Editing a minibinder against a Rhodococcus ASCH domain-containing protein

The target is an ASCH domain-containing protein from Rhodococcus: MTGSETSTAPTRESVTVVTIDHRHGTTVTAHRTEQGAERALHDHATTWWHELADDPGPIPDEPSAAIEEYFARHPSDFRTTEVVELLD

The starting minibinder is: SDEEIRRMLRDAFSDLRDVFATTGDPELSRADVSRARKVLAVLARLLREASPELARQLRAKMRAFGERMPGYFAEHPELAARFERVLAQ

Modelled complex:
Amino acid sequence: MTGSETSTAPTRESVTVVTIDHRHGTTVTAHRTEQGAERALHDHATTWWHELADDPGPIPDEPSAAIEEYFARHPSDFRTTEVVELLD
Amino acid sequence: SDEEIRRMLRDAFSDLRDVFATTGDPELSRADVSRARKVLAVLARLLREASPELARQLRAKMRAFGERMPGYFAEHPELAARFERVLAQ
Repeated sequence: MTGSETSTAPTRESVTVVTIDHRHGTTVTAHRTEQGAERALHDHATTWWHELADDPGPIPDEPSAAIEEYFARHPSDFRTTEVVELLD
Repeated sequence: SDEEIRRMLRDAFSDLRDVFATTGDPELSRADVSRARKVLAVLARLLREASPELARQLRAKMRAFGERMPGYFAEHPELAARFERVLAQ
């Protein structure tokens, strides 16, 4: 992934698009890395964790676990991810 | 479209929660039982049409919801059976 000579973008780049459905609407974000996509999902889960219950319990330390629990327990939020090719 | 499927999933699951949330009493009226059966049929269809990612999330939500409903399922074993069949497909 990291290398000085490969820092230039190839002509066929892809991004990971995260779609999150929540009560205020649908958000769509594009990320160059899986880590960025996971951070977006994790930020959403931690921001809205209080919606899971009056006393929702602790947020799991592992980001992937927090994301999975949030979207399992949340009454209405759904997420999708899609790898999308960038074209000129 | 995926957006339409997501909306329909939210609406159907919200309807399911509304049937069970309105009373606190585990003995549902005949009308509420009928509504629950219809909503479960819609969820079953949507699970077949949804992407694997969306279907996985809906199953997880249903499982979490069902863990909170043991009294309702004891009073309405036919609904419990339908709920489990939807989860198992």

Binding has not been measured; all structures and outcomes here are computed predictions.

1. Is p.Leu54Ile/p.Ala74Glu beneficial, detrimental or neutral relative to the starting design? Beneficial, the prediction says. In the binder's third helix, Ile54 rests against target Phe78 and Thr80 just as leucine does, and position 74 has no steady contact either way. Binder Lys61 gains a backbone-to-backbone hydrogen bond with target Ala72, while binder Leu9 leaves Phe78. The branched isoleucine may seat the helix differently, but neither edit is tested alone. Both carry forward in the reference, the best design so far.

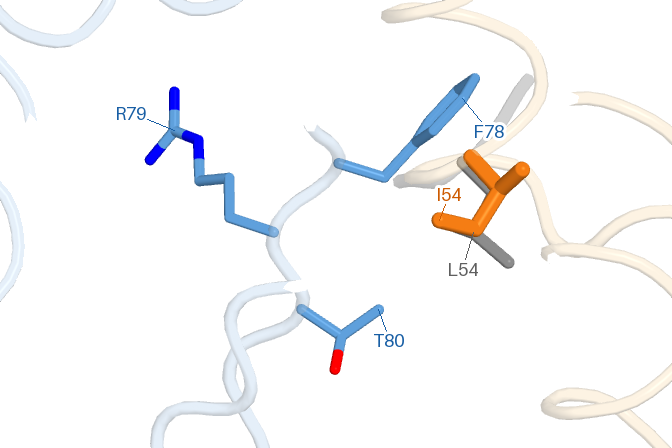
The p.Leu54Ile edit beside target Phe78, Arg79 and Thr80, with the old side chain gray, the new one orange and target residues blue. Throughout, dashed lines are the polar contacts of just the one model drawn; the discussion ignores those that don't recur across predictions.

2. Does p.Arg10Lys/p.Lys61Ala outperform the reference? No, it is predicted to do far worse, with no reliable placement on the target. In the reference, first-helix Arg10 touches target Ser76. Binder Lys61 lies against target Phe78 and hydrogen-bonds to the backbone of Phe71, His74 and Asp77, where a helix runs into a loop. A lysine's charged tip suits backbone oxygens, and alanine offers no substitute, which may explain the loss.

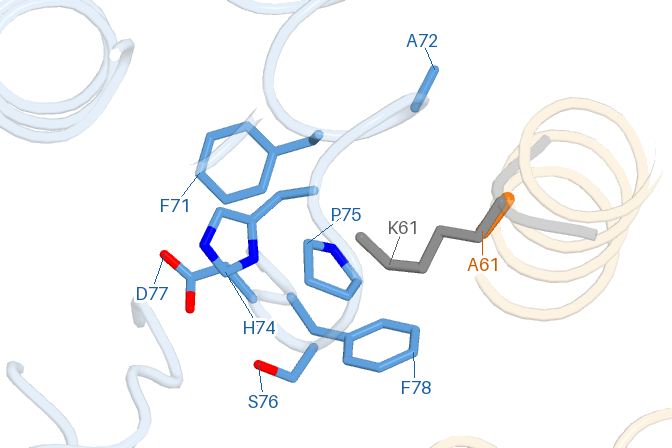
The p.Lys61Ala edit overlaid on the reference pose, near target Phe71, His74, Asp77 and Phe78.

3. Is p.Arg10Glu/p.Glu53Lys expected to bind the target more tightly than the reference? No; predicted binding is much weaker, and the complex is uncertain. Binder Glu53, in the third helix, lies on target Thr80 and accepts a hydrogen bond from the backbone of Thr81, which lysine's side chain cannot do. Binder Arg10 pairs with target Asp21 in the starting design, so a glutamate there could be repelled. Either charge reversal might be responsible.

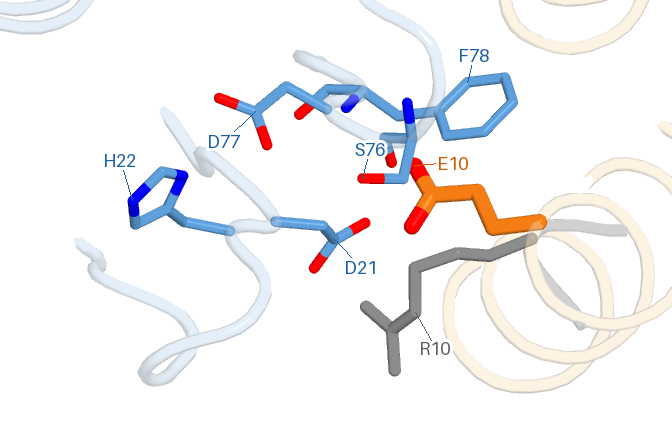
The p.Arg10Glu edit overlaid on the reference pose, near target Asp21, Ser76 and Phe78.

4. Which label fits p.Arg17Val/p.Ala60Glu: beneficial, detrimental or neutral? Strongly detrimental, as modelled. First-helix Arg17 leans on target Pro75, which valine only grazes. Third-helix position 60 still meets target Ala72, but binder Glu53 and Ile54 lose Thr80, the hydrogen bond to Thr81 disappears, and binder Arg68 approaches the similarly charged target Arg73. One reading is that the larger Glu60 tilts the helix away from the target's strand.

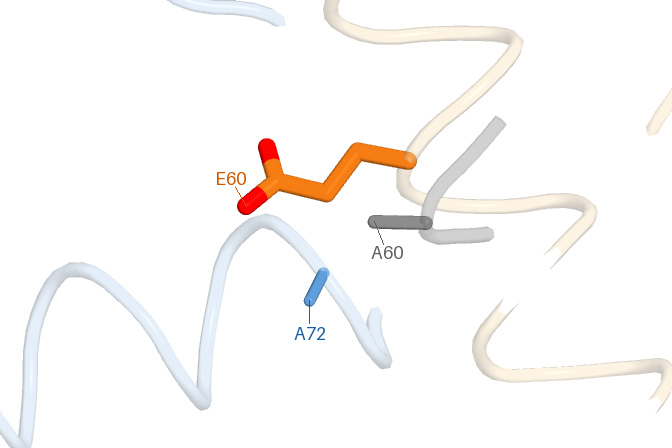
The p.Ala60Glu edit beside target Ala72.

5. Would it be accurate to say that p.Phe13Val/p.Lys61Phe outperforms the reference? It would not; it falls far behind in the prediction and finds no dependable position. First-helix Phe13 covers target Pro75, a favorable pairing of rings that the smaller valine may not replace. Phenylalanine at binder position 61 supplies bulk but cannot make lysine's side-chain hydrogen bonds to the target backbone.

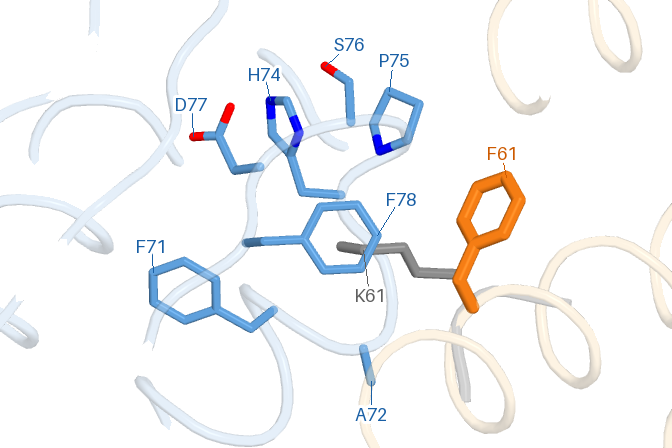
The p.Lys61Phe edit overlaid on the reference pose, near target Phe71, His74, Pro75 and Asp77.

6. Does p.Glu53Lys/p.Leu58Glu tighten predicted binding? No, it weakens it greatly, leaving the docking unresolved. Binder position 53 again gives up its acceptor for the backbone of target Thr81. Leu58, also in the third helix, presses on target Phe78, and a glutamate would put a charge into this oily contact, probably at a cost.

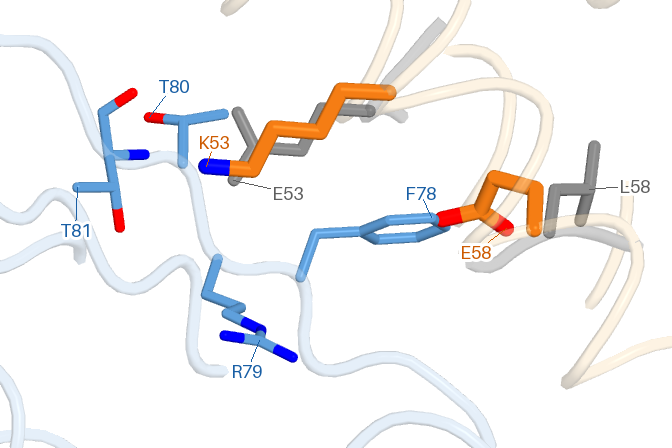
The p.Glu53Lys/p.Leu58Glu edits overlaid on the reference pose, along target Phe78 to Thr81.

7. Is p.Glu53Ile/p.Leu58Lys a help, a harm or neither? It is predicted to be very harmful, and no trustworthy complex emerges. Binder Ile53 could pack against target Thr80, but its side chain cannot hydrogen-bond to Thr81. Lys58 brings the opposite charge from the previous mutant to target Phe78 and shows no rescue, which is consistent with a preference for a nonpolar neighbor there.

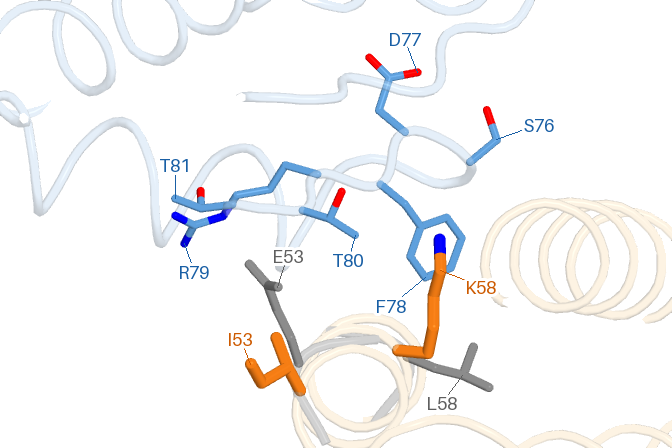
The p.Glu53Ile/p.Leu58Lys edits overlaid on the reference pose, along target Ser76 to Thr81.

8. Can p.Arg30Ser/p.Pro70Ser be said to outperform the reference? Yes, in the prediction it does. Binder positions 30, in the second helix, and 70, in the third, make no lasting target contact before or after. Binder Lys61 nevertheless gains packing against target His74 and Pro75. Removing a proline could relax the helix, but the contacts at the edited sites do not explain the gain. Both serines join the reference.

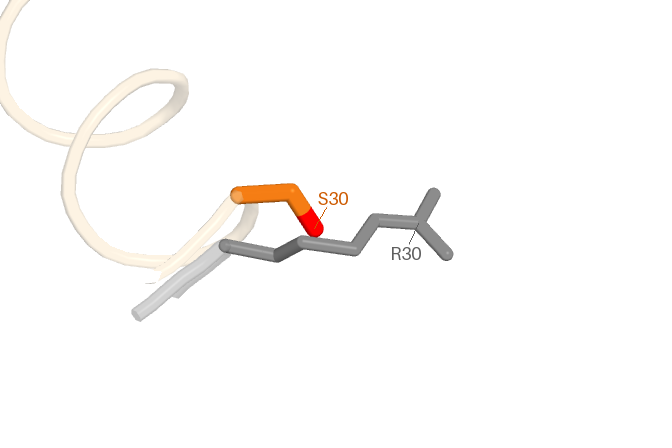
The p.Arg30Ser edit, with no target residue close enough to be drawn.

9. Should p.Ala60Tyr/p.Lys61Val bind more tightly than the reference? No; computed binding is far weaker, with no settled arrangement. Binder Ala60 fits against target Ala72, where a tyrosine ring may be too large. The short, nonpolar Val61 cannot reproduce lysine's hydrogen bonds to target Phe71, His74 and Asp77, and is unlikely to match its packing along the loop.

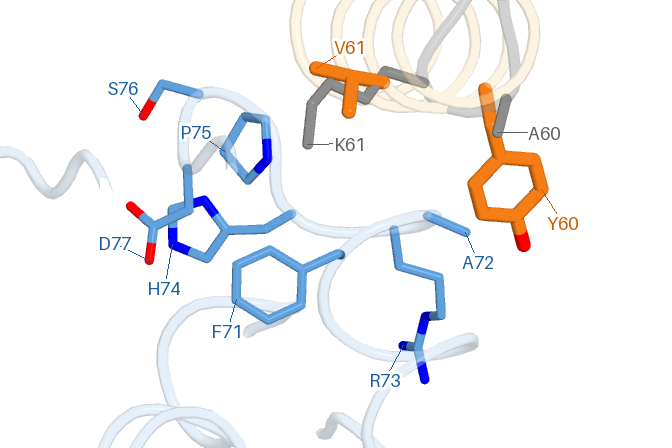
The p.Ala60Tyr/p.Lys61Val edits beside target Phe71 to Asp77.

10. How should p.Arg6His/p.Gln57Glu be classed: beneficial, detrimental or neutral? The prediction makes it severely detrimental, and the binder cannot be placed with confidence. First-helix Arg6 forms a salt bridge with target Asp21, which the shorter, mostly uncharged histidine would struggle to keep. Third-helix Gln57 lies on target Phe78 and Arg79 and hydrogen-bonds to the Arg79 backbone. Glutamate has the same shape but lacks the amide's hydrogen-bond donor, which may matter along a strand edge.

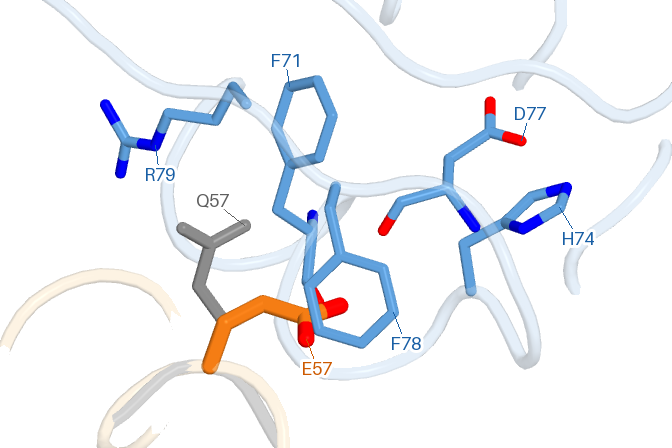
The p.Gln57Glu edit overlaid on the reference pose, near target Asp77, Phe78 and Arg79.

11. Is it fair to say that p.Arg17Tyr/p.Lys61Glu beats the reference? No, it is predicted to trail badly, and its position is unclear. Tyrosine could in principle take over binder Arg17's contact with target Pro75. Glu61, however, would point a negative charge at the target backbone oxygens that lysine appears to hold, making it the likelier cause.

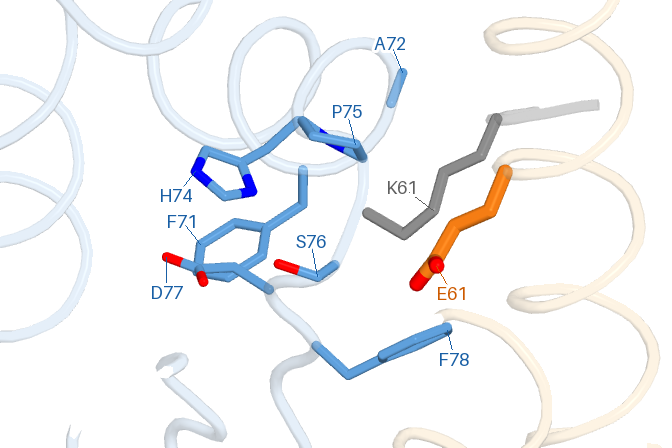
The p.Lys61Glu edit overlaid on the reference pose, near target Phe71, His74 and Asp77.

12. Against this target, is p.Arg10Tyr/p.Lys61Asn a tighter binder than the reference? No; expected binding drops sharply, without a credible docked structure. In the current reference, binder Arg10 forms a salt bridge with target Asp21 and touches Ser76 and Phe78; tyrosine lacks the charge for that bridge. Binder Asn61 can donate hydrogen bonds, but it is neutral and probably too short to replace lysine.

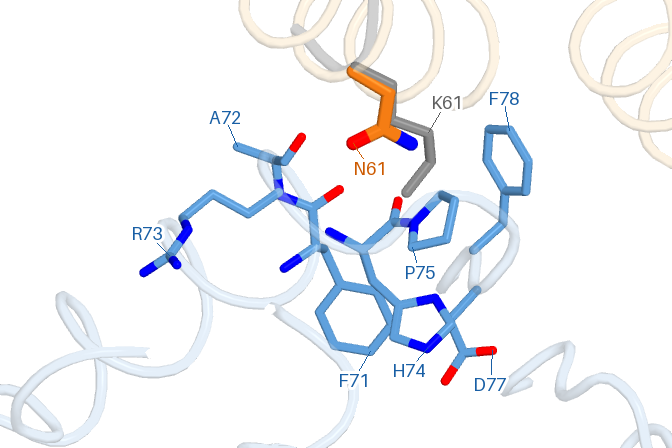
The p.Lys61Asn edit overlaid on the reference pose, near target Phe71, His74, Asp77 and Phe78.

13. Is p.Gln57Asp/p.Leu58Ile favorable, unfavorable or neutral? Highly unfavorable, by prediction, with the binding geometry left in doubt. Binder Asp57 is shorter than glutamine and, like glutamate, has no side-chain donor for the backbone of target Arg79. Ile58 stays nonpolar but changes the shape facing target Phe78. The edit at 57 may be enough, so isoleucine's own effect is unknown.

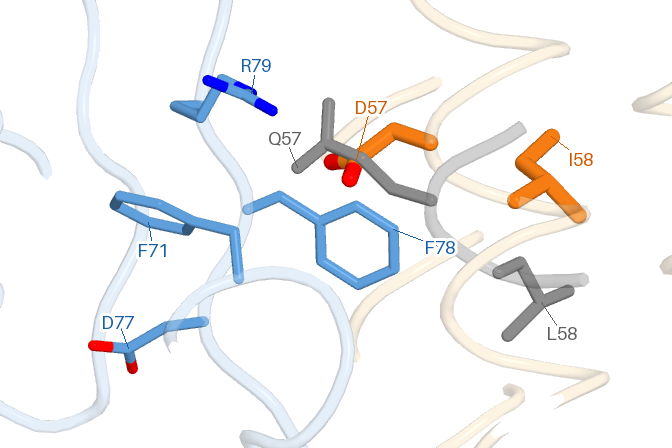
The p.Gln57Asp/p.Leu58Ile edits beside target Phe71, Asp77, Phe78 and Arg79.

14. Does p.Arg17Gln/p.Arg56Asp do better than the reference? Yes, it is predicted to outperform it. Third-helix Arg56 forms a salt bridge with target Glu68 but also sits near the positive target Arg79; Asp56 keeps no regular contact. Binder Gln17 only brushes target Pro75, and binder Lys61 loses that residue too. Relief of repulsion from Arg79 may outweigh these losses, though the edits are not separated. Valine at 17 also thins the Pro75 contact, so that alone probably does not explain mutant 4. Both edits carry forward.

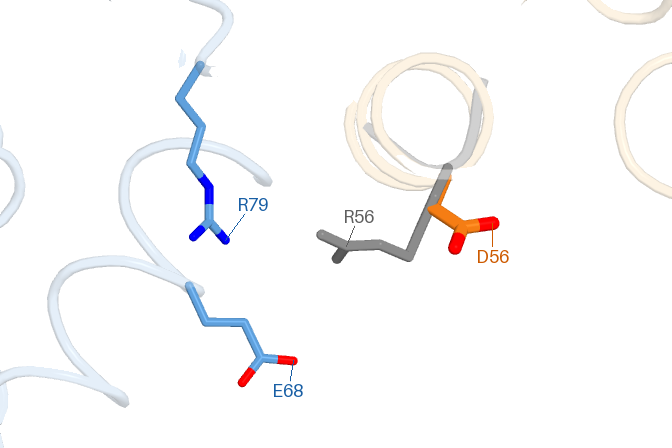
The p.Arg56Asp edit beside target Glu68 and Arg79.

15. Does p.Gln17Leu/p.Gln57Trp give tighter modelled binding? No, it is much weaker, and no convincing complex forms. Binder Gln17 has little hold on target Pro75 to lose. Gln57 sits against target Phe78 while bonding to the Arg79 backbone, and tryptophan, despite carrying a donor, is probably too bulky and rigid to do the same.

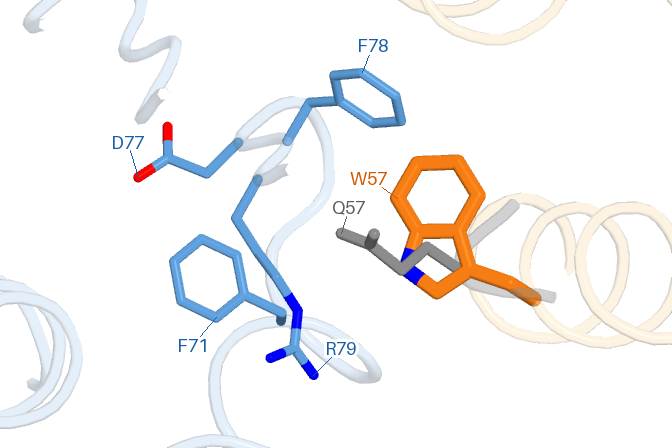
The p.Gln57Trp edit beside target Phe71, Asp77, Phe78 and Arg79.

16. Does p.Ala60Gln/p.Lys61Trp count as beneficial, detrimental or neutral? Markedly detrimental in the prediction, with no well-defined placement. Like glutamate and tyrosine, glutamine enlarges binder position 60 opposite target Ala72. Binder Trp61 has a single side-chain donor on a large ring, an unlikely match for the three target backbone groups that lysine engages.

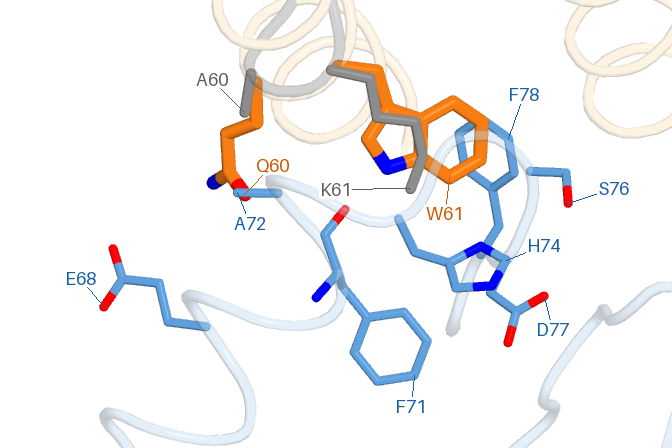
The p.Ala60Gln/p.Lys61Trp edits overlaid on the reference pose, near target Phe71, Ala72, His74 and Asp77.

17. Is it true that p.Arg6His/p.Lys61Tyr outperforms the reference? No, it is predicted to underperform by a wide margin, and its docking is unreliable. Binder Arg6 now touches target Thr80 as well as pairing with Asp21, and histidine probably lacks the reach and charge for this. At binder position 61, tyrosine's hydroxyl seems a poor replacement for lysine's charged tip at the target's Phe71, His74 and Asp77.

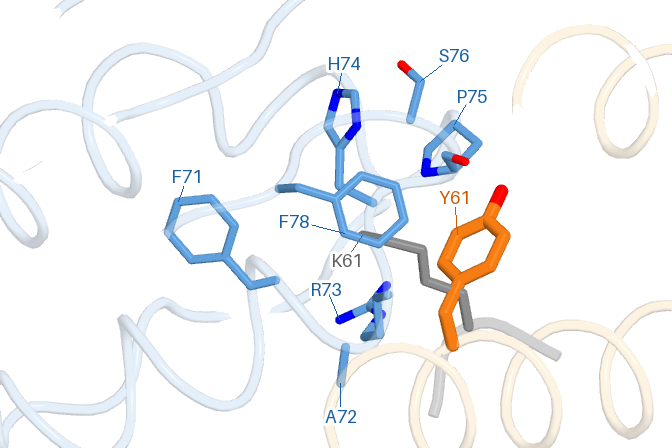
The p.Lys61Tyr edit overlaid on the reference pose, near target Phe71, His74 and Phe78.

The best design overall is mutant 14, which carries p.Arg17Gln/p.Arg30Ser/p.Leu54Ile/p.Arg56Asp/p.Pro70Ser/p.Ala74Glu. It is predicted to be far better than the starting design, and its interface is modelled with confidence.

Its sequence is: SDEEIRRMLRDAFSDLQDVFATTGDPELSSADVSRARKVLAVLARLLREASPEIADQLRAKMRAFGERMSGYFEEHPELAARFERVLAQ

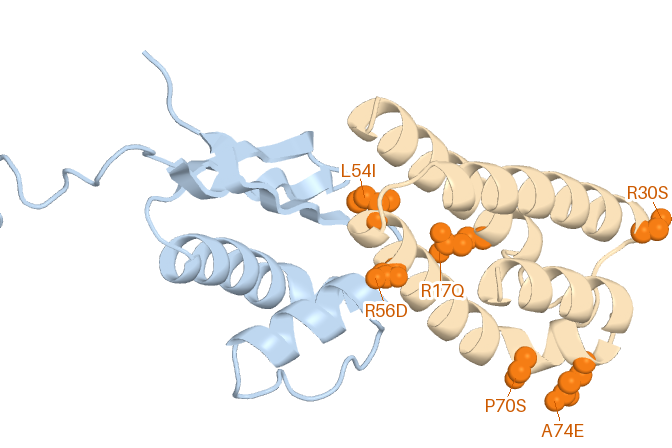
The whole final complex, with the target pale blue, the binder pale orange and the side chains that differ from the start as orange spheres.

What does this target want from a binder? The predictions favor a third helix that satisfies the target's exposed backbone: Lys61 as a long, positive donor to Phe71, His74 and Asp77, Gln57 as an amide beside Arg79, and Glu53 as an acceptor for Thr81. They favor nonpolar Ile54 and Leu58 against target Phe78, and a small Ala60 opposite target Ala72. From the binder's first helix, they favor Arg6 and Arg10 paired with target Asp21, and Phe13 over target Pro75.

Every mutant has two edits, so these preferences are inferences. The predicted gains come from keeping those anchors, with a conservative swap at binder position 54 and changes at the rim or away from the interface. The predictions argue against replacing binder Lys61, Gln57 or Glu53, enlarging Ala60, putting a charge at 58 or removing the arginines near target Asp21, and more tentatively against a positive residue at binder position 56, beside target Arg79.